# Reading a nanobody interface on a helix-turn-helix protein

How does a binder grip a surface where many side chains are small? The target here was a helix-turn-helix protein from Micrococcales, possibly a single domain of it. Its site combined helices and loops, with alanine, serine and glycine interspersed among larger greasy and charged residues. A binder had to cover the nonpolar patches without leaving buried polar groups short of partners.

All structures and binding effects described here were computed; none was measured.

Target sequence: MARSRVSDADREFGQHLGEYLRDVRTSAKLSAQQVAEASSLSIDTVRSIETGRIKAPSFFTVAHIASALGLGLDQIRDAIEVRQAGRRS

Starting nanobody (VHH): QVQLQESGGGLVQAGGSLRLSCAASGRISSINNTAWFRQTPGKEREFVAAIITRNGKALYADSVKGRLTISRGNAKNTVSLQMNVLKPDDTAVYYCAALDVSRNFQYWYWGQGTQVTVSS

A model of the two together, with the target as the first chain:
Amino acid sequence: MARSRVSDADREFGQHLGEYLRDVRTSAKLSAQQVAEASSLSIDTVRSIETGRIKAPSFFTVAHIASALGLGLDQIRDAIEVRQAGRRS
Amino acid sequence: QVQLQESGGGLVQAGGSLRLSCAASGRISSINNTAWFRQTPGKEREFVAAIITRNGKALYADSVKGRLTISRGNAKNTVSLQMNVLKPDDTAVYYCAALDVSRNFQYWYWGQGTQVTVSS
């Protein structure tokens, strides 16, 4: 069993999560500050998740950002899976 | 496939109030949020407020906090913008817009706009 694949998958997941959240936020014309306030997170946390600097943010953090953006968690998972499939091919 | 119809615009004195309404029809089940934008001649459209379809959460631009309130309307598939303590700077064309969000794309549907004019 290849343990490095689990670690690589975690890095890819965090990067794709951040990209998707940023895409939705910017498309919605919302600032990072507005999302931070609506999610009760610091603006630095929102930015760090969007850039992928936080590779595996907590469920709590993701759920609050999702709520602020109007996203379902299954919707986020599906979007990440599409992005991961595109990168591997 | 989503149509948006604004109403409630008009002329009002400074300090007055107006209530804008936006009715959505068509394939609205995928709409993530409904928002109001405004535009004055020569400037880009400015975000005013949004309401999230899934949970009713409202988000506001700093310039309108405390004076404007976005909410779900009484009629089915409507969103309202209550505008209080209006200032001449609030004069603009107000657009209702709806954001469709999918895993692969984000797309805005737009209404035709309604004029709000605030006289001093």

Numbering runs sequentially along each chain and follows no antibody scheme. Each variant made one substitution in the nanobody and was compared with the best design so far.

## 1. L to M at position 99

Replacing L with M in CDR3 gave a large predicted loss. L99 had rested against target A28, whereas the variant could not be docked with confidence. Methionine is also greasy, so leucine's branched shape may have mattered.

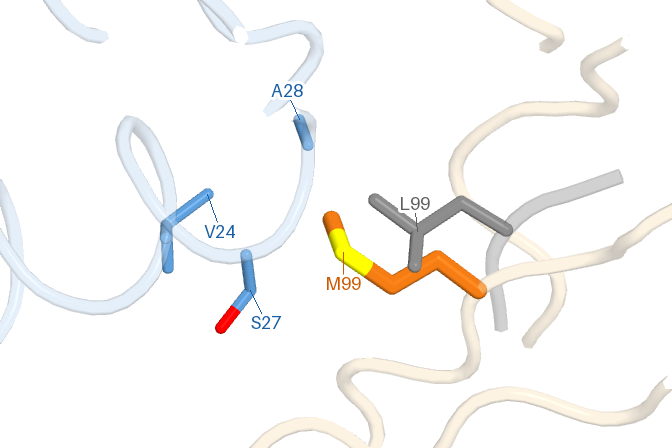
L to M at position 99 near V24, S27 and A28, with the old side chain gray, the new one orange and target residues blue. Each close-up shows one of several predicted models, with close polar atoms joined by dashes; a bond that most other predictions lack is treated as absent in the text.

## 2. N to R at position 33

With R in place of N in CDR1, predicted binding was stronger. N33 had made no lasting contact, but R33 lay against target A28 and hydrogen-bonded to the backbone of target L69. Arginine's reach probably let it bridge these two parts of the site. Nearby, binder N32 traded packing on target G70 for a hydrogen bond to its backbone. R33 was carried forward.

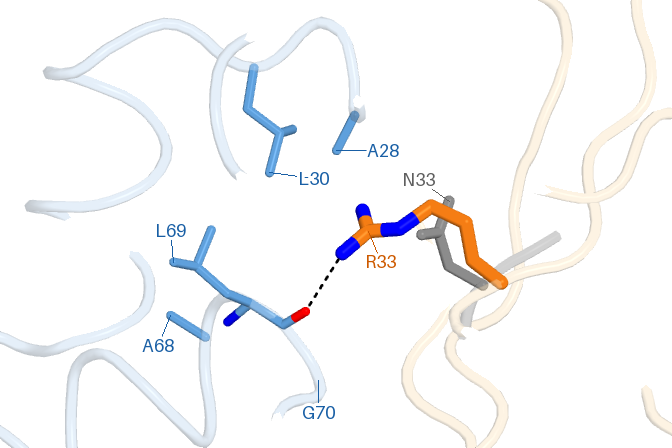
N to R at position 33, with target A28, L69 and G70.

## 3. R to L at position 33

Changing this arginine to L made a far poorer predicted binder. The contacts with target A28 and L69 gave way to an uncertain binding mode. Leucine's side chain cannot donate a hydrogen bond, which may have contributed.

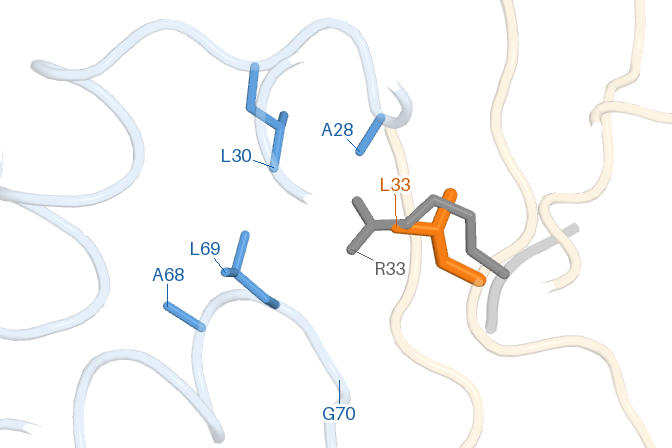
R to L at position 33, beside target A28 and L69.

## 4. R to T at position 33

T at the same position was expected to reduce affinity sharply, and no reliable complex emerged. Threonine can hydrogen-bond, but was probably too short to span target A28 and L69.

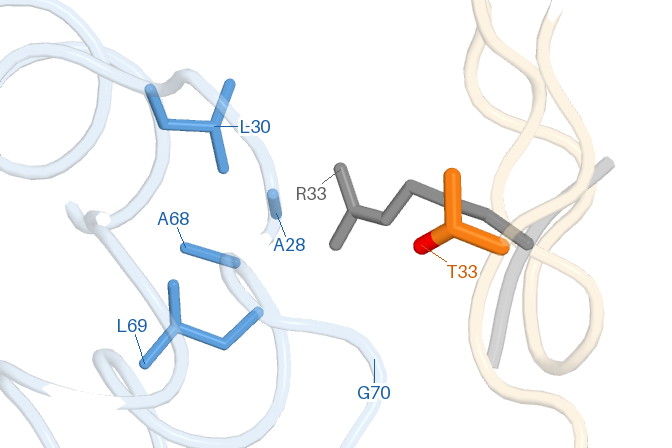
R to T at position 33, near target A28 and L69.

## 5. R to N at position 54

Substituting N for R in CDR2 was far inferior by the score. R54 had stretched along target G70, L71 and G72. N54 touched only G70, although it hydrogen-bonded to that backbone. Broad coverage of this glycine-rich loop apparently counted for more than one bond.

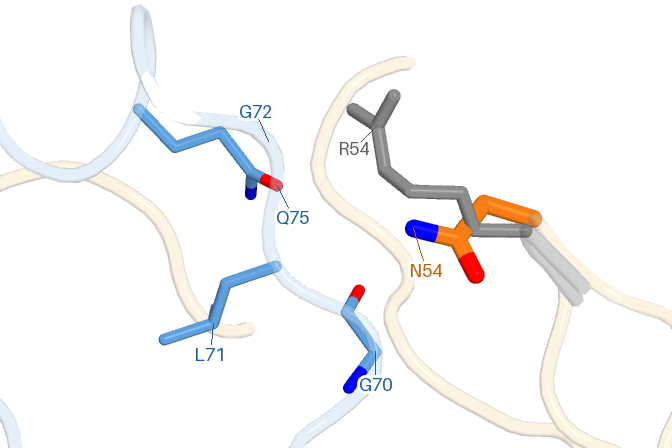
R to N at position 54, with target G70, L71 and G72.

## 6. Q to F at position 106

Exchanging Q for F in CDR3 brought a predicted gain. Q106 had lain against target D23, V24 and S27; F106 kept these contacts and added Y20. An aromatic ring plausibly suited the nonpolar surface of Y20 and V24 better than an amide. Binder N104 also gained packing and a hydrogen bond with target R83. F106 joined R33 in the best design so far.

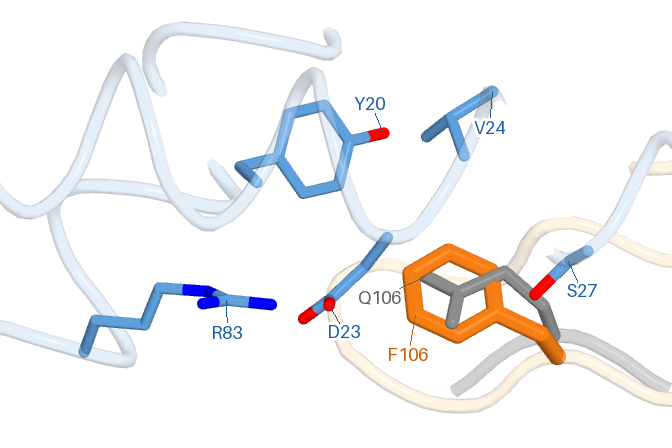
Q to F at position 106, with target Y20, D23, V24, S27 and R83.

## 7. R to G at position 103

Trimming R to G in CDR3 was expected to enhance affinity. R103 had leaned on target V82, while G103 only grazed target Y20 and A79, so the contacts did not explain the gain. Glycine may have relieved crowding or let the loop bend more comfortably. It was kept.

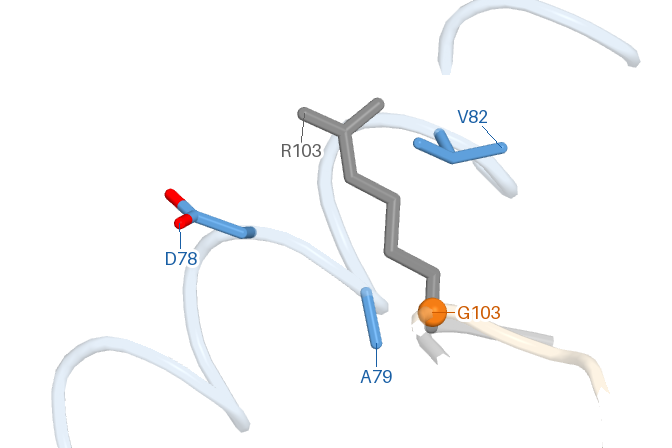
R to G at position 103, near target D78, A79 and V82.

## 8. L to H at position 99

Predicted binding was weaker with H replacing L. Like leucine, H99 sat against target S27 and A28, and it added a hydrogen bond to S27. That bond perhaps failed to repay the cost of fitting a polar ring into a spot suited to leucine.

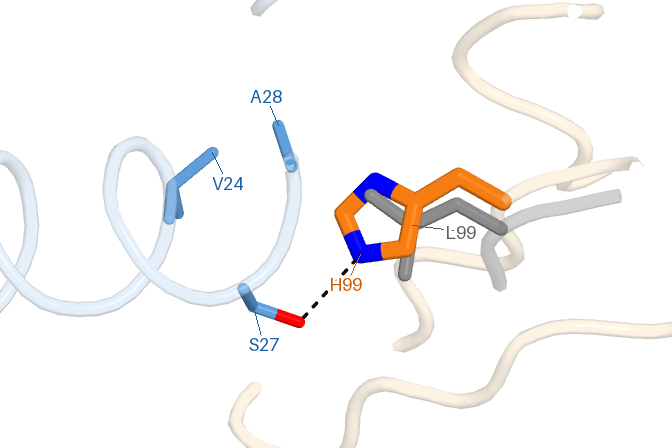
L to H at position 99, with target V24, S27 and A28.

## 9. R to K at position 33

Swapping R for K produced a large predicted loss. No dependable arrangement replaced arginine's hold on target A28 and L69. Lysine retained the positive charge, suggesting that arginine's flat, multi-donor guanidinium group mattered beyond its charge.

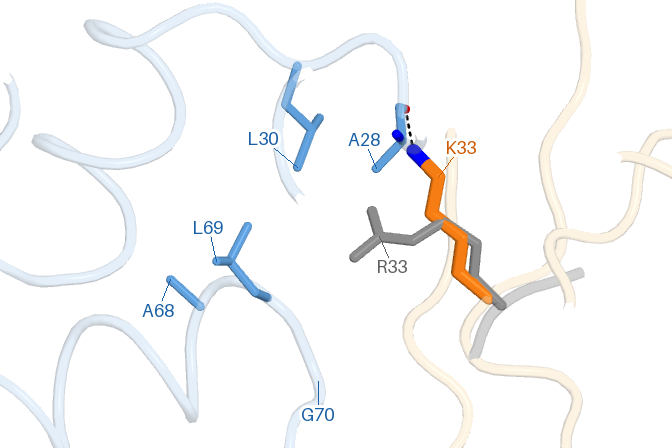
R to K at position 33, near target A28 and L69.

## 10. V to A at position 101

Shortening V to A in CDR3 yielded a poorer predicted binder. Both residues hydrogen-bonded to target Q75 through their own backbone, so the contacts left the loss unexplained. Valine may have helped support the loop's shape.

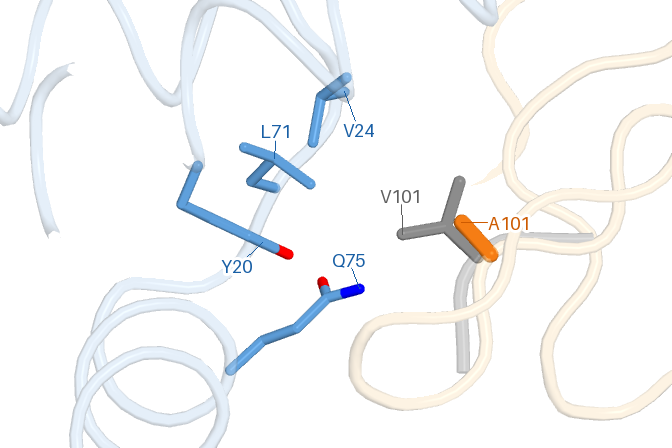
V to A at position 101, with target Y20, V24, L71 and Q75.

## 11. R to V at position 33

With V instead of R, predicted binding was much weaker. V33, short and nonpolar, held neither target A28 nor L69. Binder L59 and Y60 picked up contacts around target L30 and Q34, but these evidently did not compensate.

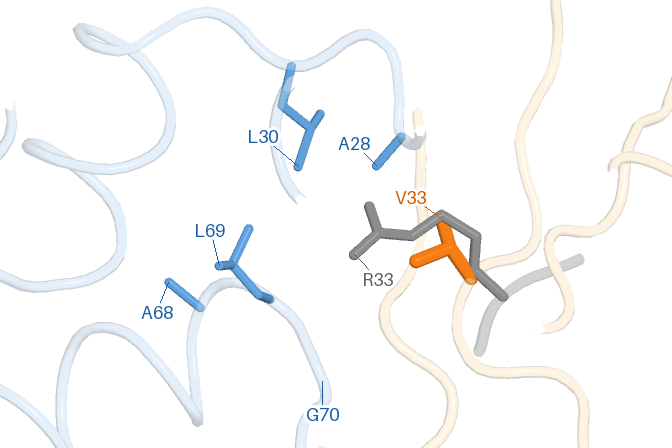
R to V at position 33, near target A28, L30 and L69.

## 12. L to W at position 99

Enlarging L to W was expected to reduce affinity greatly. W99 kept target S27 and A28, reached V24 and hydrogen-bonded to the S27 backbone. However, binder R54 lost target G70 and G72, and binder V101 lost its bond to target Q75. The bulky ring may have displaced the rest of the interface.

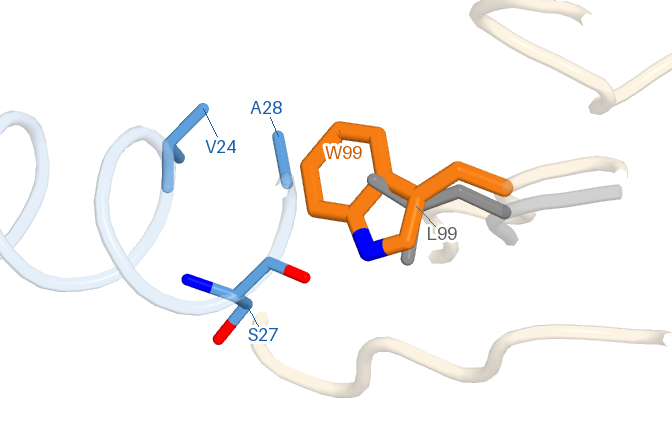
L to W at position 99, with target V24, S27 and A28.

## 13. G to S at position 103

S in place of G was inferior by the score. Serine settled against target A79, which glycine had only brushed. Even a small side chain may have crowded or constrained the loop.

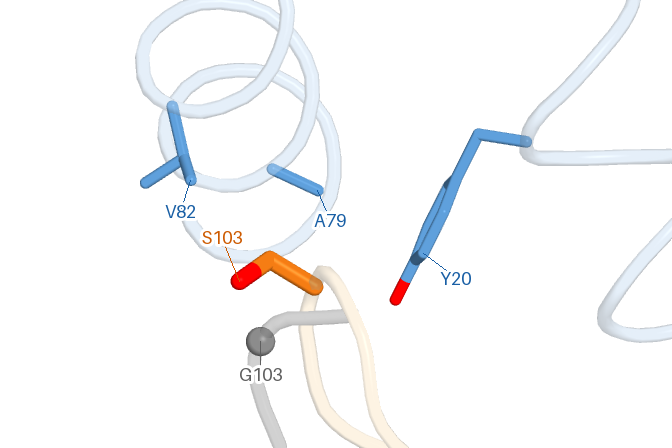
G to S at position 103, with target Y20, A79 and V82.

## 14. G to K at position 103

Introducing K here gave a predicted loss. K103 merely skimmed target Y20, D78, A79 and V82, forming no salt bridge with D78. It seemed to give up glycine's freedom for little in return.

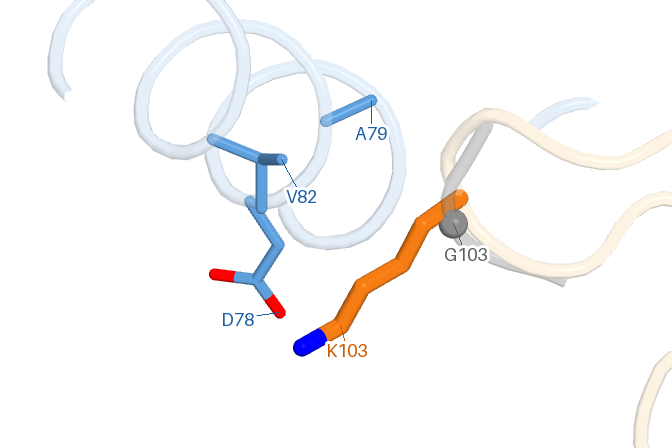
G to K at position 103, near target D78, A79 and V82.

## 15. R to Y at position 33

The change from R to Y made a much poorer predicted binder. Y33 preserved arginine's contacts, added packing on target L30 and L69, and hydrogen-bonded to the target A68 backbone. These contacts did not account for the loss. Binder R54 slipped off target G72 and binder L99 off target S27, hinting that the ring shifted the nanobody's seating.

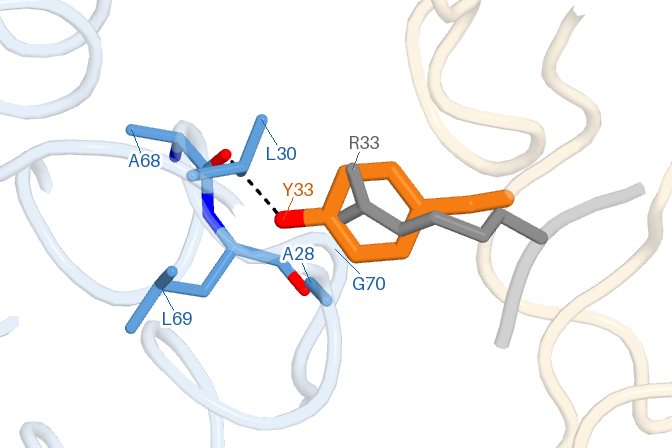
R to Y at position 33, with target A28, L30, A68 and L69.

## 16. N to S at position 55

Replacing N with S in CDR2 left predicted binding essentially unchanged. N55 had hydrogen-bonded to the backbone of target S67, whereas S55 made no persistent contact. That bond apparently contributed little. The best design so far retained N55.

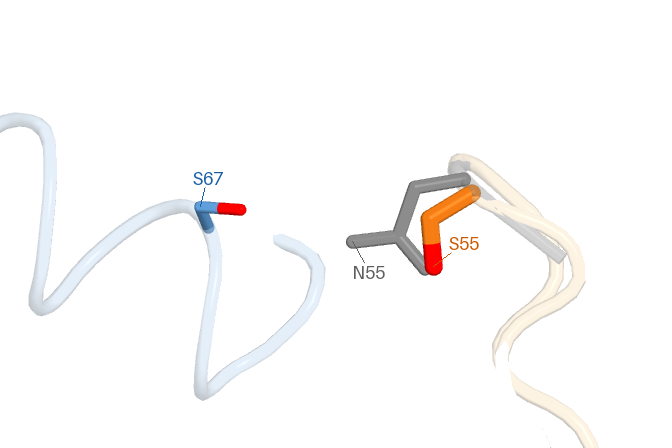
N to S at position 55, beside target S67.

## 17. R to L at position 33

This substitution, now made alongside G103 and F106, weakened predicted binding, though less severely than in variant 3. L33 only brushed target A28 and lacked the bond to target L69. As with tyrosine, binder R54 lost target G72 and binder L99 lost target S27. The altered CDR3 may have cushioned the loss.

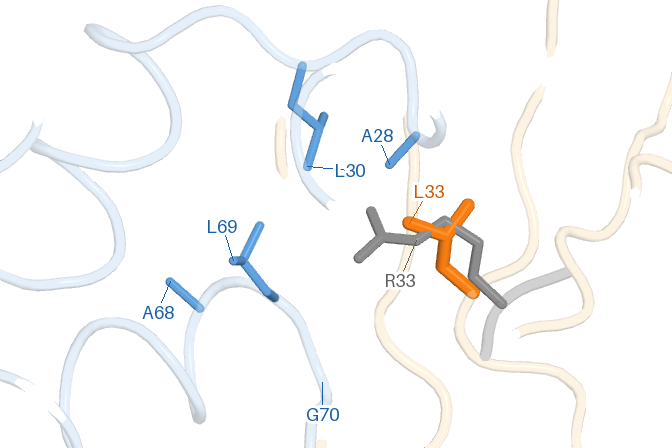
R to L at position 33, with target A28, L69 and G70.

## 18. I to D at position 52

Putting D in place of I in CDR2 caused a large predicted loss. I52 had lightly touched target S67, A68 and G70. D52 hydrogen-bonded to the G70 backbone, but binder R54 lost target G72 and binder L99 lost target S27. Partly burying a negative charge probably cost more than the bond returned.

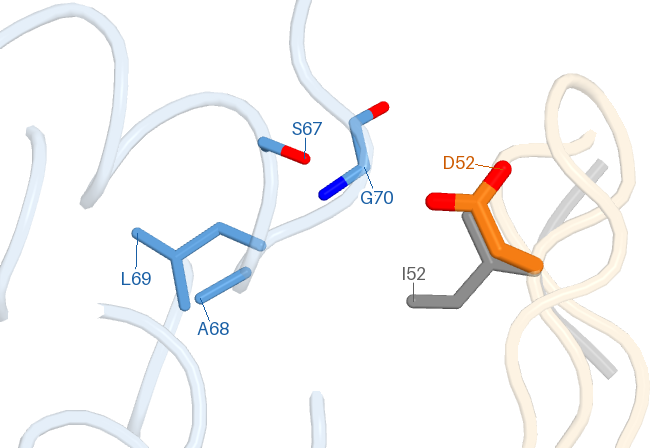
I to D at position 52, with target S67, A68 and G70.

## The resulting design and what this target wants

The best design overall was variant 7, carrying N to R at position 33, Q to F at position 106 and R to G at position 103. It was a far better predicted binder than the start, with a confidently modelled interface.

Final sequence: QVQLQESGGGLVQAGGSLRLSCAASGRISSINRTAWFRQTPGKEREFVAAIITRNGKALYADSVKGRLTISRGNAKNTVSLQMNVLKPDDTAVYYCAALDVSGNFFYWYWGQGTQVTVSS

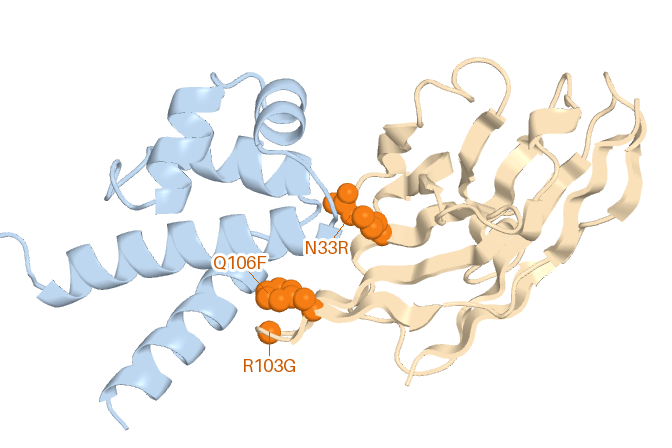
The whole final complex, with the target pale blue, the binder pale orange and side chains differing from the start as orange spheres.

The predictions favored arginine at binder position 33, bridging target A28 and the L69 backbone; no alternative tried matched it. They also favored a long arginine at 54 along target G70 to G72, compact leucine at 99 against target S27 and A28, and aromatic phenylalanine at 106 over target Y20 and V24. Within CDR3, valine was preferred at 101 and glycine at 103, while position 55 tolerated serine.

Binder N32, F37, N104 and W108 completed the modelled interface but were never varied. The asparagines supplied hydrogen bonds, and the aromatics covered target K29, with W108 also reaching S27 and A28.

The predictions argued against aspartate at 52, shortening 54, added bulk or polarity at 99, and side chains at 103. Extra contacts at one position were a poor guide, especially when contacts elsewhere were lost.